# Edits to an antibody Fv against a DUF7734 domain-containing protein

The target was a bacterial DUF7734 domain-containing protein.

Target sequence: MNIGKQLEQYTLKNPQEVLLVTIAVDGEEEEISIFKGFSSSLTRSTPYDPDIPIIPETARVIKIDRLASPYHPLNPRYIQENLTLEEMQSLLIN

Starting Fv, numbered sequentially along each chain: VH: EVQLVQSGAEVKKPGESLKISCKGSGYEFTYHWSGWVRQMPGKGLEWMGDIDNRFSETYYSEKFKVQVTISADKSISTAYLQWSSLKASDTAMYYCARYGRPSKKLSIYWGQGTLVTVSS VL: DIVMTQTPLSLSVTPGQPASISCRSSQSSDDDDGDPVLHWYLQKPGQSPQLLIYEKSNLAEGVPDRFSGSGSGTDFTLKISRVEAEDVGVYYCMQTFQVPPTFGQGTKVEIK

All structures and changes in binding reported here were predicted, not measured.

Trial 1. The edits were heavy Y31T+W33I+P102S+K104D. Heavy Tyr31 had packed against target Ser40, Ser41 and Tyr48, heavy Trp33 had covered the target's Pro70–Pro73 stretch, and heavy Pro102 had made only marginal contact. Heavy Lys104 had formed salt bridges with target Asp65 and Glu81. Following these edits, the binder was predicted to bind far less tightly than its parent, the starting design. No reliable pose emerged. A lost aromatic surface and an acid facing two target acids were both plausible causes.

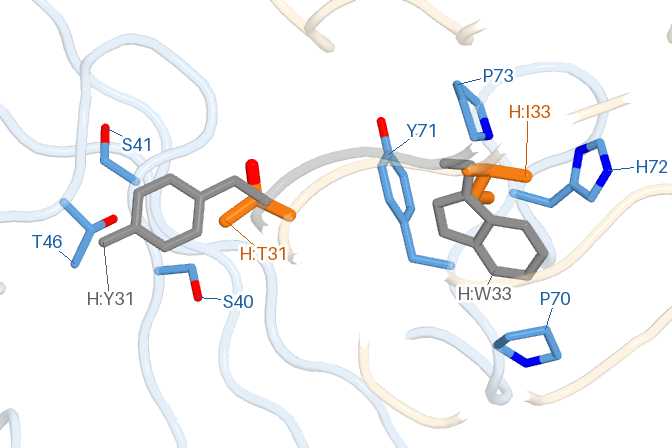
Heavy Y31T+W33I near target Ser40, Ser41 and Pro70–Pro73, with old side chains gray, new ones orange and target residues blue. Dashes in these pictures mark polar contacts in a single prediction; a bond that most other predictions lack is treated as absent in the text.

Trial 2. Heavy D50F+R101F replaced an aspartate hydrogen-bonded to target His72 and an arginine that lay against target Tyr71, Pro73 and Pro76 and bonded to the Pro73 backbone. Compared with the parent, the pair was predicted to reduce affinity greatly. The variant could not be placed with confidence. A phenyl ring can make neither hydrogen bond, which may have explained the loss.

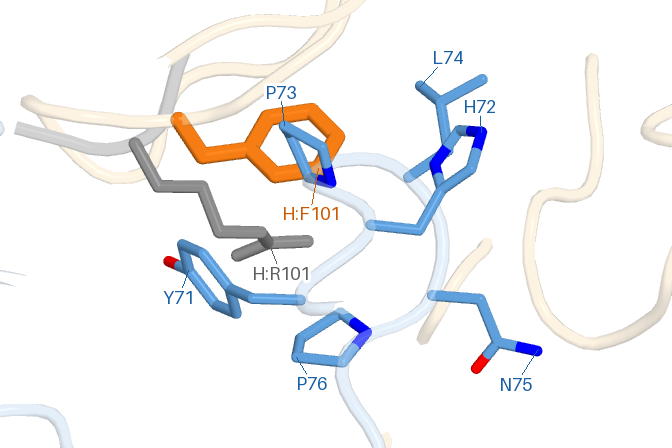
Heavy R101F, laid onto the parent's pose, beside target Tyr71–Pro76.

Trial 3. Heavy D50S+R101L+K104Y was combined with light V37W. The three heavy residues had engaged target His72, Pro73 and the Asp65/Glu81 pair, respectively, while light Val37 had grazed target Leu74. Judged against the parent, the set conferred greatly diminished predicted binding. No dependable complex was obtained, and the removal of three charged partners at once was a likely contributor.

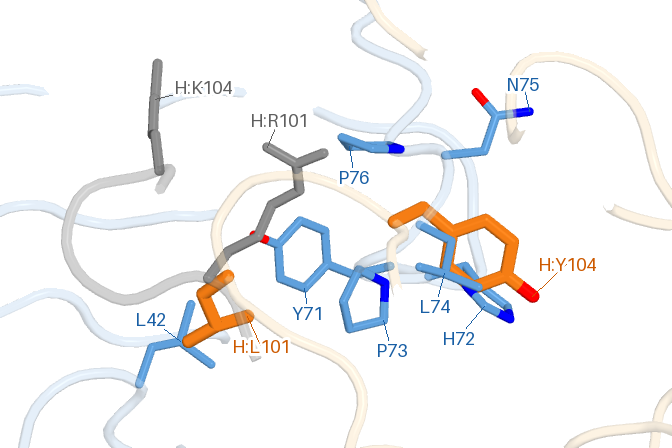
Heavy R101L+K104Y, overlaid on the parent's pose, with target Leu42 and Tyr71–Pro76.

Trial 4. Heavy Y31D+D50L+F55W+Y99W altered the contacts of heavy Tyr31 around target Ser40 and of heavy Asp50 with target His72. Heavy Phe55 had rested on target Phe35 and Phe38, and heavy Tyr99 on target His72, Pro73 and Leu74. Carrying these edits, the binder was modelled as binding far worse than the parent. Its pose was uncertain, so crowding by the tryptophans could not be distinguished from the loss of existing contacts.

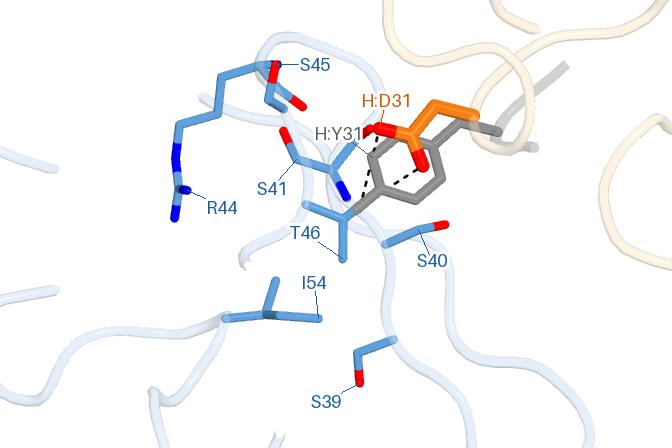
Heavy Y31D near target Ser39–Ser41 and Arg44–Thr46.

Trial 5. The edits were heavy R54Y+Y99F+S103T+L106W. Heavy Arg54 had hydrogen-bonded to target Ser40, and the heavy Ser103 backbone to target Glu31. Heavy Tyr99 and Leu106 had both covered target Pro73 and Leu74. When binding was computed, the variant bound much less strongly than the parent. It had no well-defined pose. Tryptophan may have been too large for heavy position 106, although that edit was not isolated.

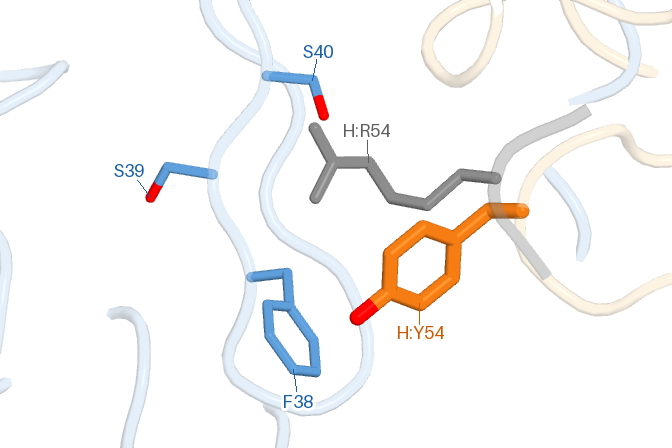
Heavy R54Y, superposed on the parent's pose, beside target Phe38, Ser39 and Ser40.

Trial 6. In heavy Y31D+R54K+E57D+R101K, the first two positions had contacted target Ser40, the third had formed a salt bridge with target Lys36, and the fourth had held target Pro73. Predicted binding under these edits was severely impaired. No new contacts could be assigned. Three edits conserved charge, whereas heavy Y31D, shared with trial 4, exchanged a ring for an acid and was one possible cause.

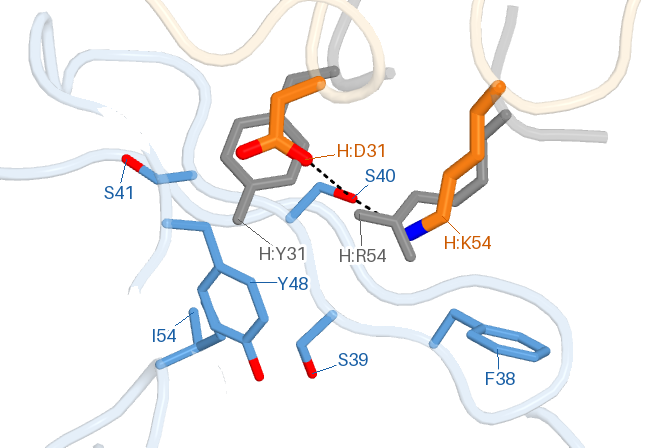
Heavy Y31D+R54K with target Phe38–Ser41 and Tyr48.

Trial 7. Heavy G26I+G100A replaced glycines that had only brushed target Ser45 and Pro73, respectively. Following these edits, the binder was expected to bind about as tightly as the parent, which was retained. Heavy Ile26 found no stable partner, heavy Ala100 remained marginal, and heavy Tyr31 lost its packing against target Ser41 and Tyr48. The added side chains apparently contributed little.

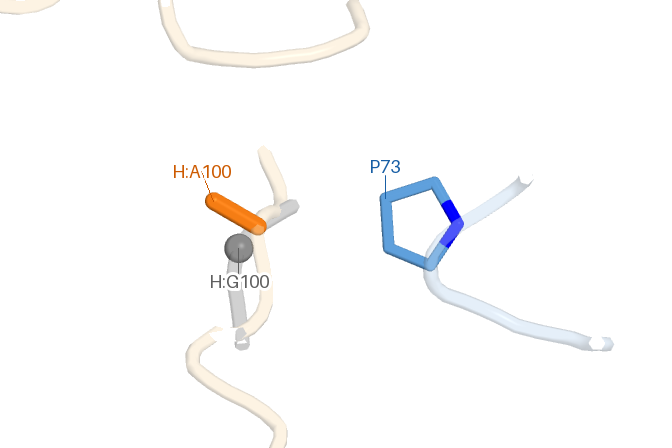
Heavy G100A beside target Pro73.

Trial 8. Heavy E28W+W33V replaced a glutamate bonded to the target Tyr48 backbone and a tryptophan that covered target Pro70, His72 and Pro73 and bonded to the Tyr71 backbone. Relative to the parent, the pair was predicted to reduce affinity sharply. No convincing pose was found. As in trial 1, a small branched residue may have been a poor substitute for the broad indole ring.

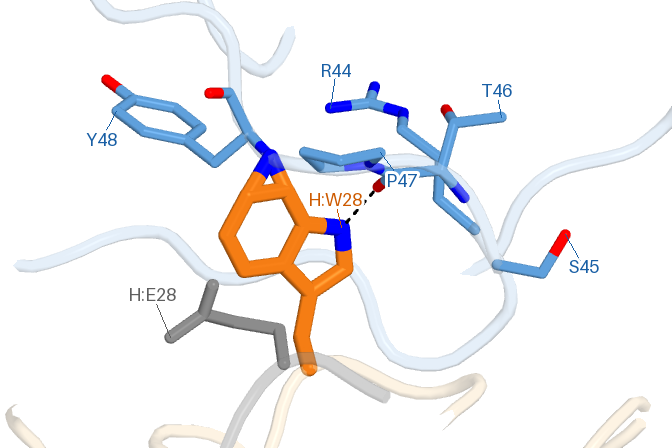
Heavy E28W alongside target Arg44–Tyr48.

Trial 9. Heavy G26D and light F97M changed residues in slight contact with target Ser45 and Asn75, respectively. Judged against the parent, they conferred essentially no change in predicted binding and were not kept. Heavy Asp26 still skimmed target Ser45, and light Met97 grazed target Asn75 and Arg77, suggesting that both side chains were peripheral.

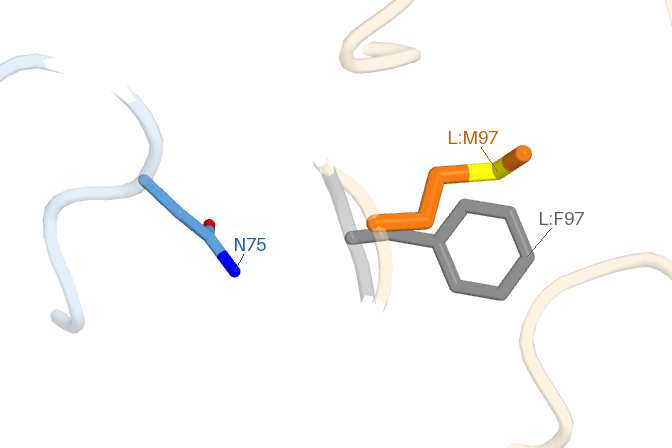
Light F97M beside target Asn75.

Trial 10. Heavy E28T+Y31F+P102V was combined with light T96V. Heavy Glu28 and Tyr31 had both contacted target Tyr48, heavy Pro102 had lain near target Thr43, and light Thr96 had bonded to the target Leu74 backbone. Carrying these edits, the binder was predicted to bind much like the parent, which stayed in place. Heavy Thr28 bonded to the target Thr46 backbone, heavy Phe31 kept the ring's packing, and heavy Val102 met target Thr43. Light Val96 lost the bond to target Leu74, but light His39 supplied one. Such gains may have balanced losses that included the salt bridge from heavy Lys104 to target Asp65.

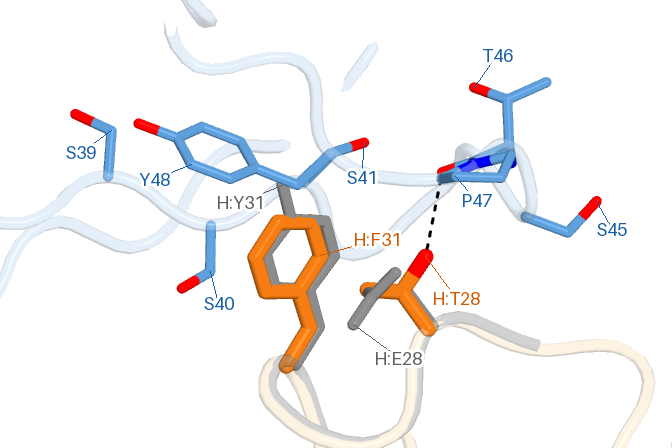
Heavy E28T+Y31F with target Ser39–Ser41 and Ser45–Tyr48.

Trial 11. Heavy D50Y+K104R replaced the partner of target His72 and the lysine that reached target Asp65, Tyr78 and Glu81. In the computed assessment, the variant bound far less strongly than the parent. Its position on the target was unresolved. All four variants lacking heavy Asp50 had fared similarly, suggesting a need for a short acid beside target His72, although each carried other edits.

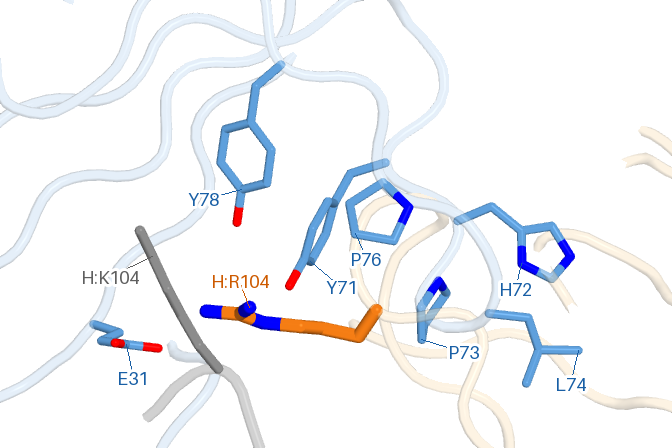
Heavy K104R, laid onto the parent's pose, with target Glu31, Tyr71–Leu74 and Tyr78.

Trial 12. The edits were heavy W33T+F55V+Y99V+L106T. Heavy Trp33, Tyr99 and Leu106 had enclosed the target's Pro70–Leu74 loop segment, and heavy Phe55 had met target Phe35 and Phe38. Modelled binding under these edits was impaired. The pose shifted: heavy Thr33 retained only target Pro73, heavy Val99 lost target His72, heavy Val55 disengaged, and heavy Thr106 moved to target Thr43. New contacts elsewhere, including heavy Trp47 with target Leu74, apparently did not compensate for the smaller side chains.

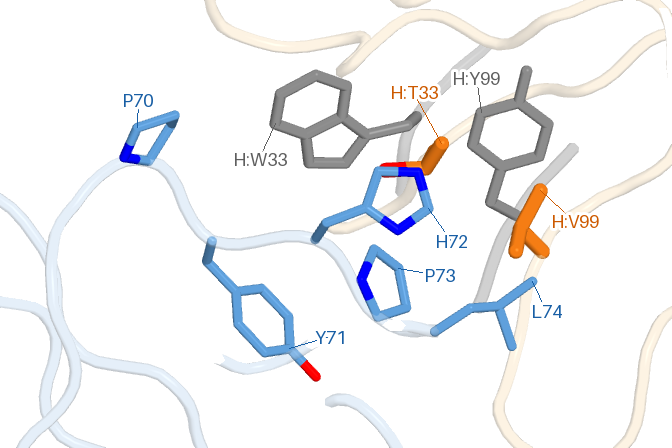
Heavy W33T+Y99V against target Pro70–Leu74.

Trial 13. Heavy Y31N was paired with light Q98N. The tyrosine had lain against target Ser40, Ser41 and Tyr48, while the glutamine had no persistent target contact. Following these edits, the binder was predicted to bind more tightly, and it became the parent. Heavy Asn31 hydrogen-bonded to the backbone of target Ser41 and Leu42 and packed against Leu42, although bonds from heavy Trp33 to target Tyr71 and heavy Ser103 to target Glu31 were lost. Light Asn98 remained unengaged. A neutral amide suits exposed backbone and plausibly helped, but the two edits were not tested separately.

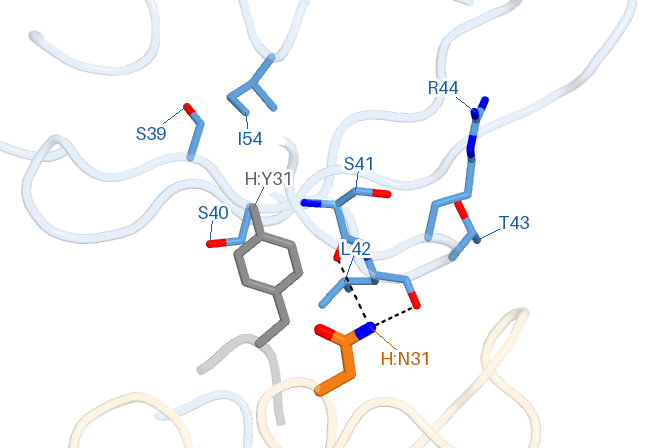
Heavy Y31N beside target Ser39–Arg44.

Trial 14. Heavy R101K+P102V+S103L was combined with light P101F. Heavy Arg101 had contacted target Tyr71, Pro73 and Pro76, heavy Ser103 had grazed target Glu31, and neither proline had a stable partner. Compared with the parent, the set was predicted to enhance affinity, and all four edits were carried forward. Heavy Lys101 kept contact with target Pro73 and bonded through its backbone to target Tyr71. Heavy Val102 met target Leu42, heavy Leu103 lay against target Glu31 and Thr43, and light Phe101 reached target His72, Leu74 and Asn75. The bonds lost in trial 13 returned. Added nonpolar packing at three underused positions was the likely collective benefit.

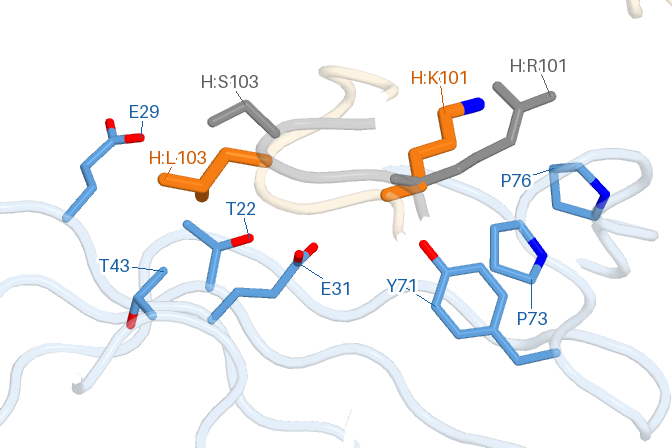
Heavy R101K+S103L with target Glu31, Thr43, Tyr71 and Pro73.

Trial 15. Heavy L106F and light T96M changed two neighbours of target Leu74. The leucine had also touched target Pro73, and the threonine had bonded to the Leu74 backbone. Judged against the parent, the pair conferred greatly diminished predicted binding. No trustworthy pose remained. Given the tolerance of the threonine-sized light Val96 in trial 10 and the result with heavy Trp106 in trial 5, crowding seemed a likelier cause than the missing hydroxyl.

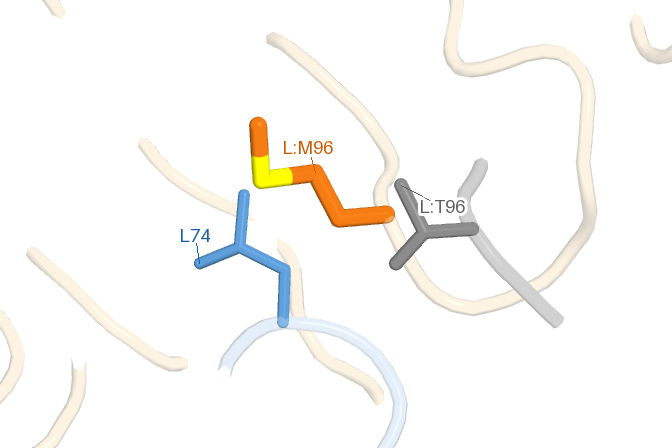
Light T96M beside target Leu74.

Trial 16. The edits were heavy E57R+Y59A+L103F+I108F. Heavy Tyr59 had rested on target Pro70, which heavy Glu57 only brushed. Heavy Leu103 had contacted target Glu31 and Thr43, and heavy Ile108 had grazed target Leu74. Carrying these edits, the binder was expected to bind like the parent, which was retained. Heavy Arg57 took over the packing against target Pro70 that heavy Ala59 gave up, heavy Phe103 extended to target Glu29 and Glu30, and heavy Phe108 met target Leu74. Lost bonds from heavy Trp33 and Lys101 to target Tyr71 may have offset these gains.

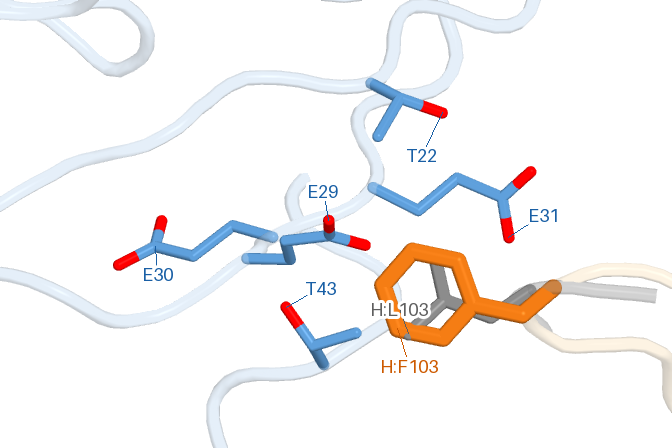
Heavy L103F with target Thr22, Glu29–Glu31 and Thr43.

Trial 17. Heavy K101L+V102W replaced the lysine engaging target Tyr71 and Pro73 and the valine resting on target Leu42. When binding was modelled, the variant bound far less strongly than the parent. Heavy Leu101 touched target Tyr71 without the hydrogen bond, heavy Trp102 met target Thr43 instead of Leu42, and heavy Asn31 and Leu103 lost packing contacts. The edits probably disturbed the fit of the heavy CDR3 loop and its neighbours.

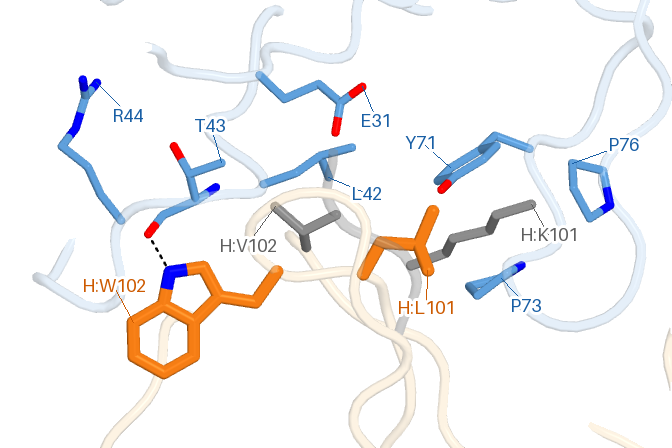
Heavy K101L+V102W near target Leu42, Thr43, Tyr71 and Pro73.

The best design was that of trial 14, carrying heavy Y31N+R101K+P102V+S103L and light Q98N+P101F. It was predicted to bind far better than the starting design, and its interface was modelled with confidence.

Final sequence: VH: EVQLVQSGAEVKKPGESLKISCKGSGYEFTNHWSGWVRQMPGKGLEWMGDIDNRFSETYYSEKFKVQVTISADKSISTAYLQWSSLKASDTAMYYCARYGKVLKKLSIYWGQGTLVTVSS VL: DIVMTQTPLSLSVTPGQPASISCRSSQSSDDDDGDPVLHWYLQKPGQSPQLLIYEKSNLAEGVPDRFSGSGSGTDFTLKISRVEAEDVGVYYCMQTFNVPFTFGQGTKVEIK

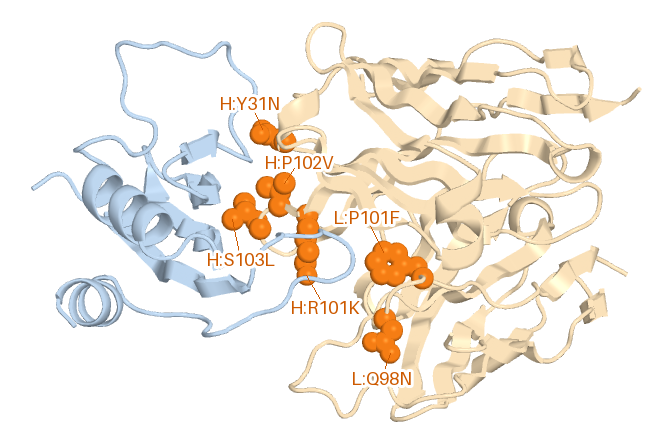
The final complex, with the target pale blue, the binder pale orange and side chains that differ from the start as orange spheres.

Overall, the predictions favored a binder that enclosed the target's Pro70–Asn75 loop segment. This involved aromatic rings at heavy 33 and 99 and light 101, aspartate at heavy 50 for target His72, and leucine at heavy 106 with a small branched residue at light 96 around target Leu74. Lysine or arginine suited heavy 101, and heavy Lys104 paired with target Glu81. On the adjoining target surface, they favored a neutral amide at heavy 31 for Ser40–Leu42, phenylalanine at heavy 55 for Phe35, and moderate nonpolar side chains at heavy 102 and 103 for Leu42, Thr43 and Glu31. Heavy 26 and light 97 appeared tolerant of substitution.

The predictions disfavored shrinking heavy Trp33, replacing heavy Asp50 or Lys104, placing an acid at heavy 31 or a purely nonpolar residue at heavy 101, and introducing large side chains at heavy 102, heavy 106 or light 96. Because every trial combined edits, each of these positional preferences remained an inference.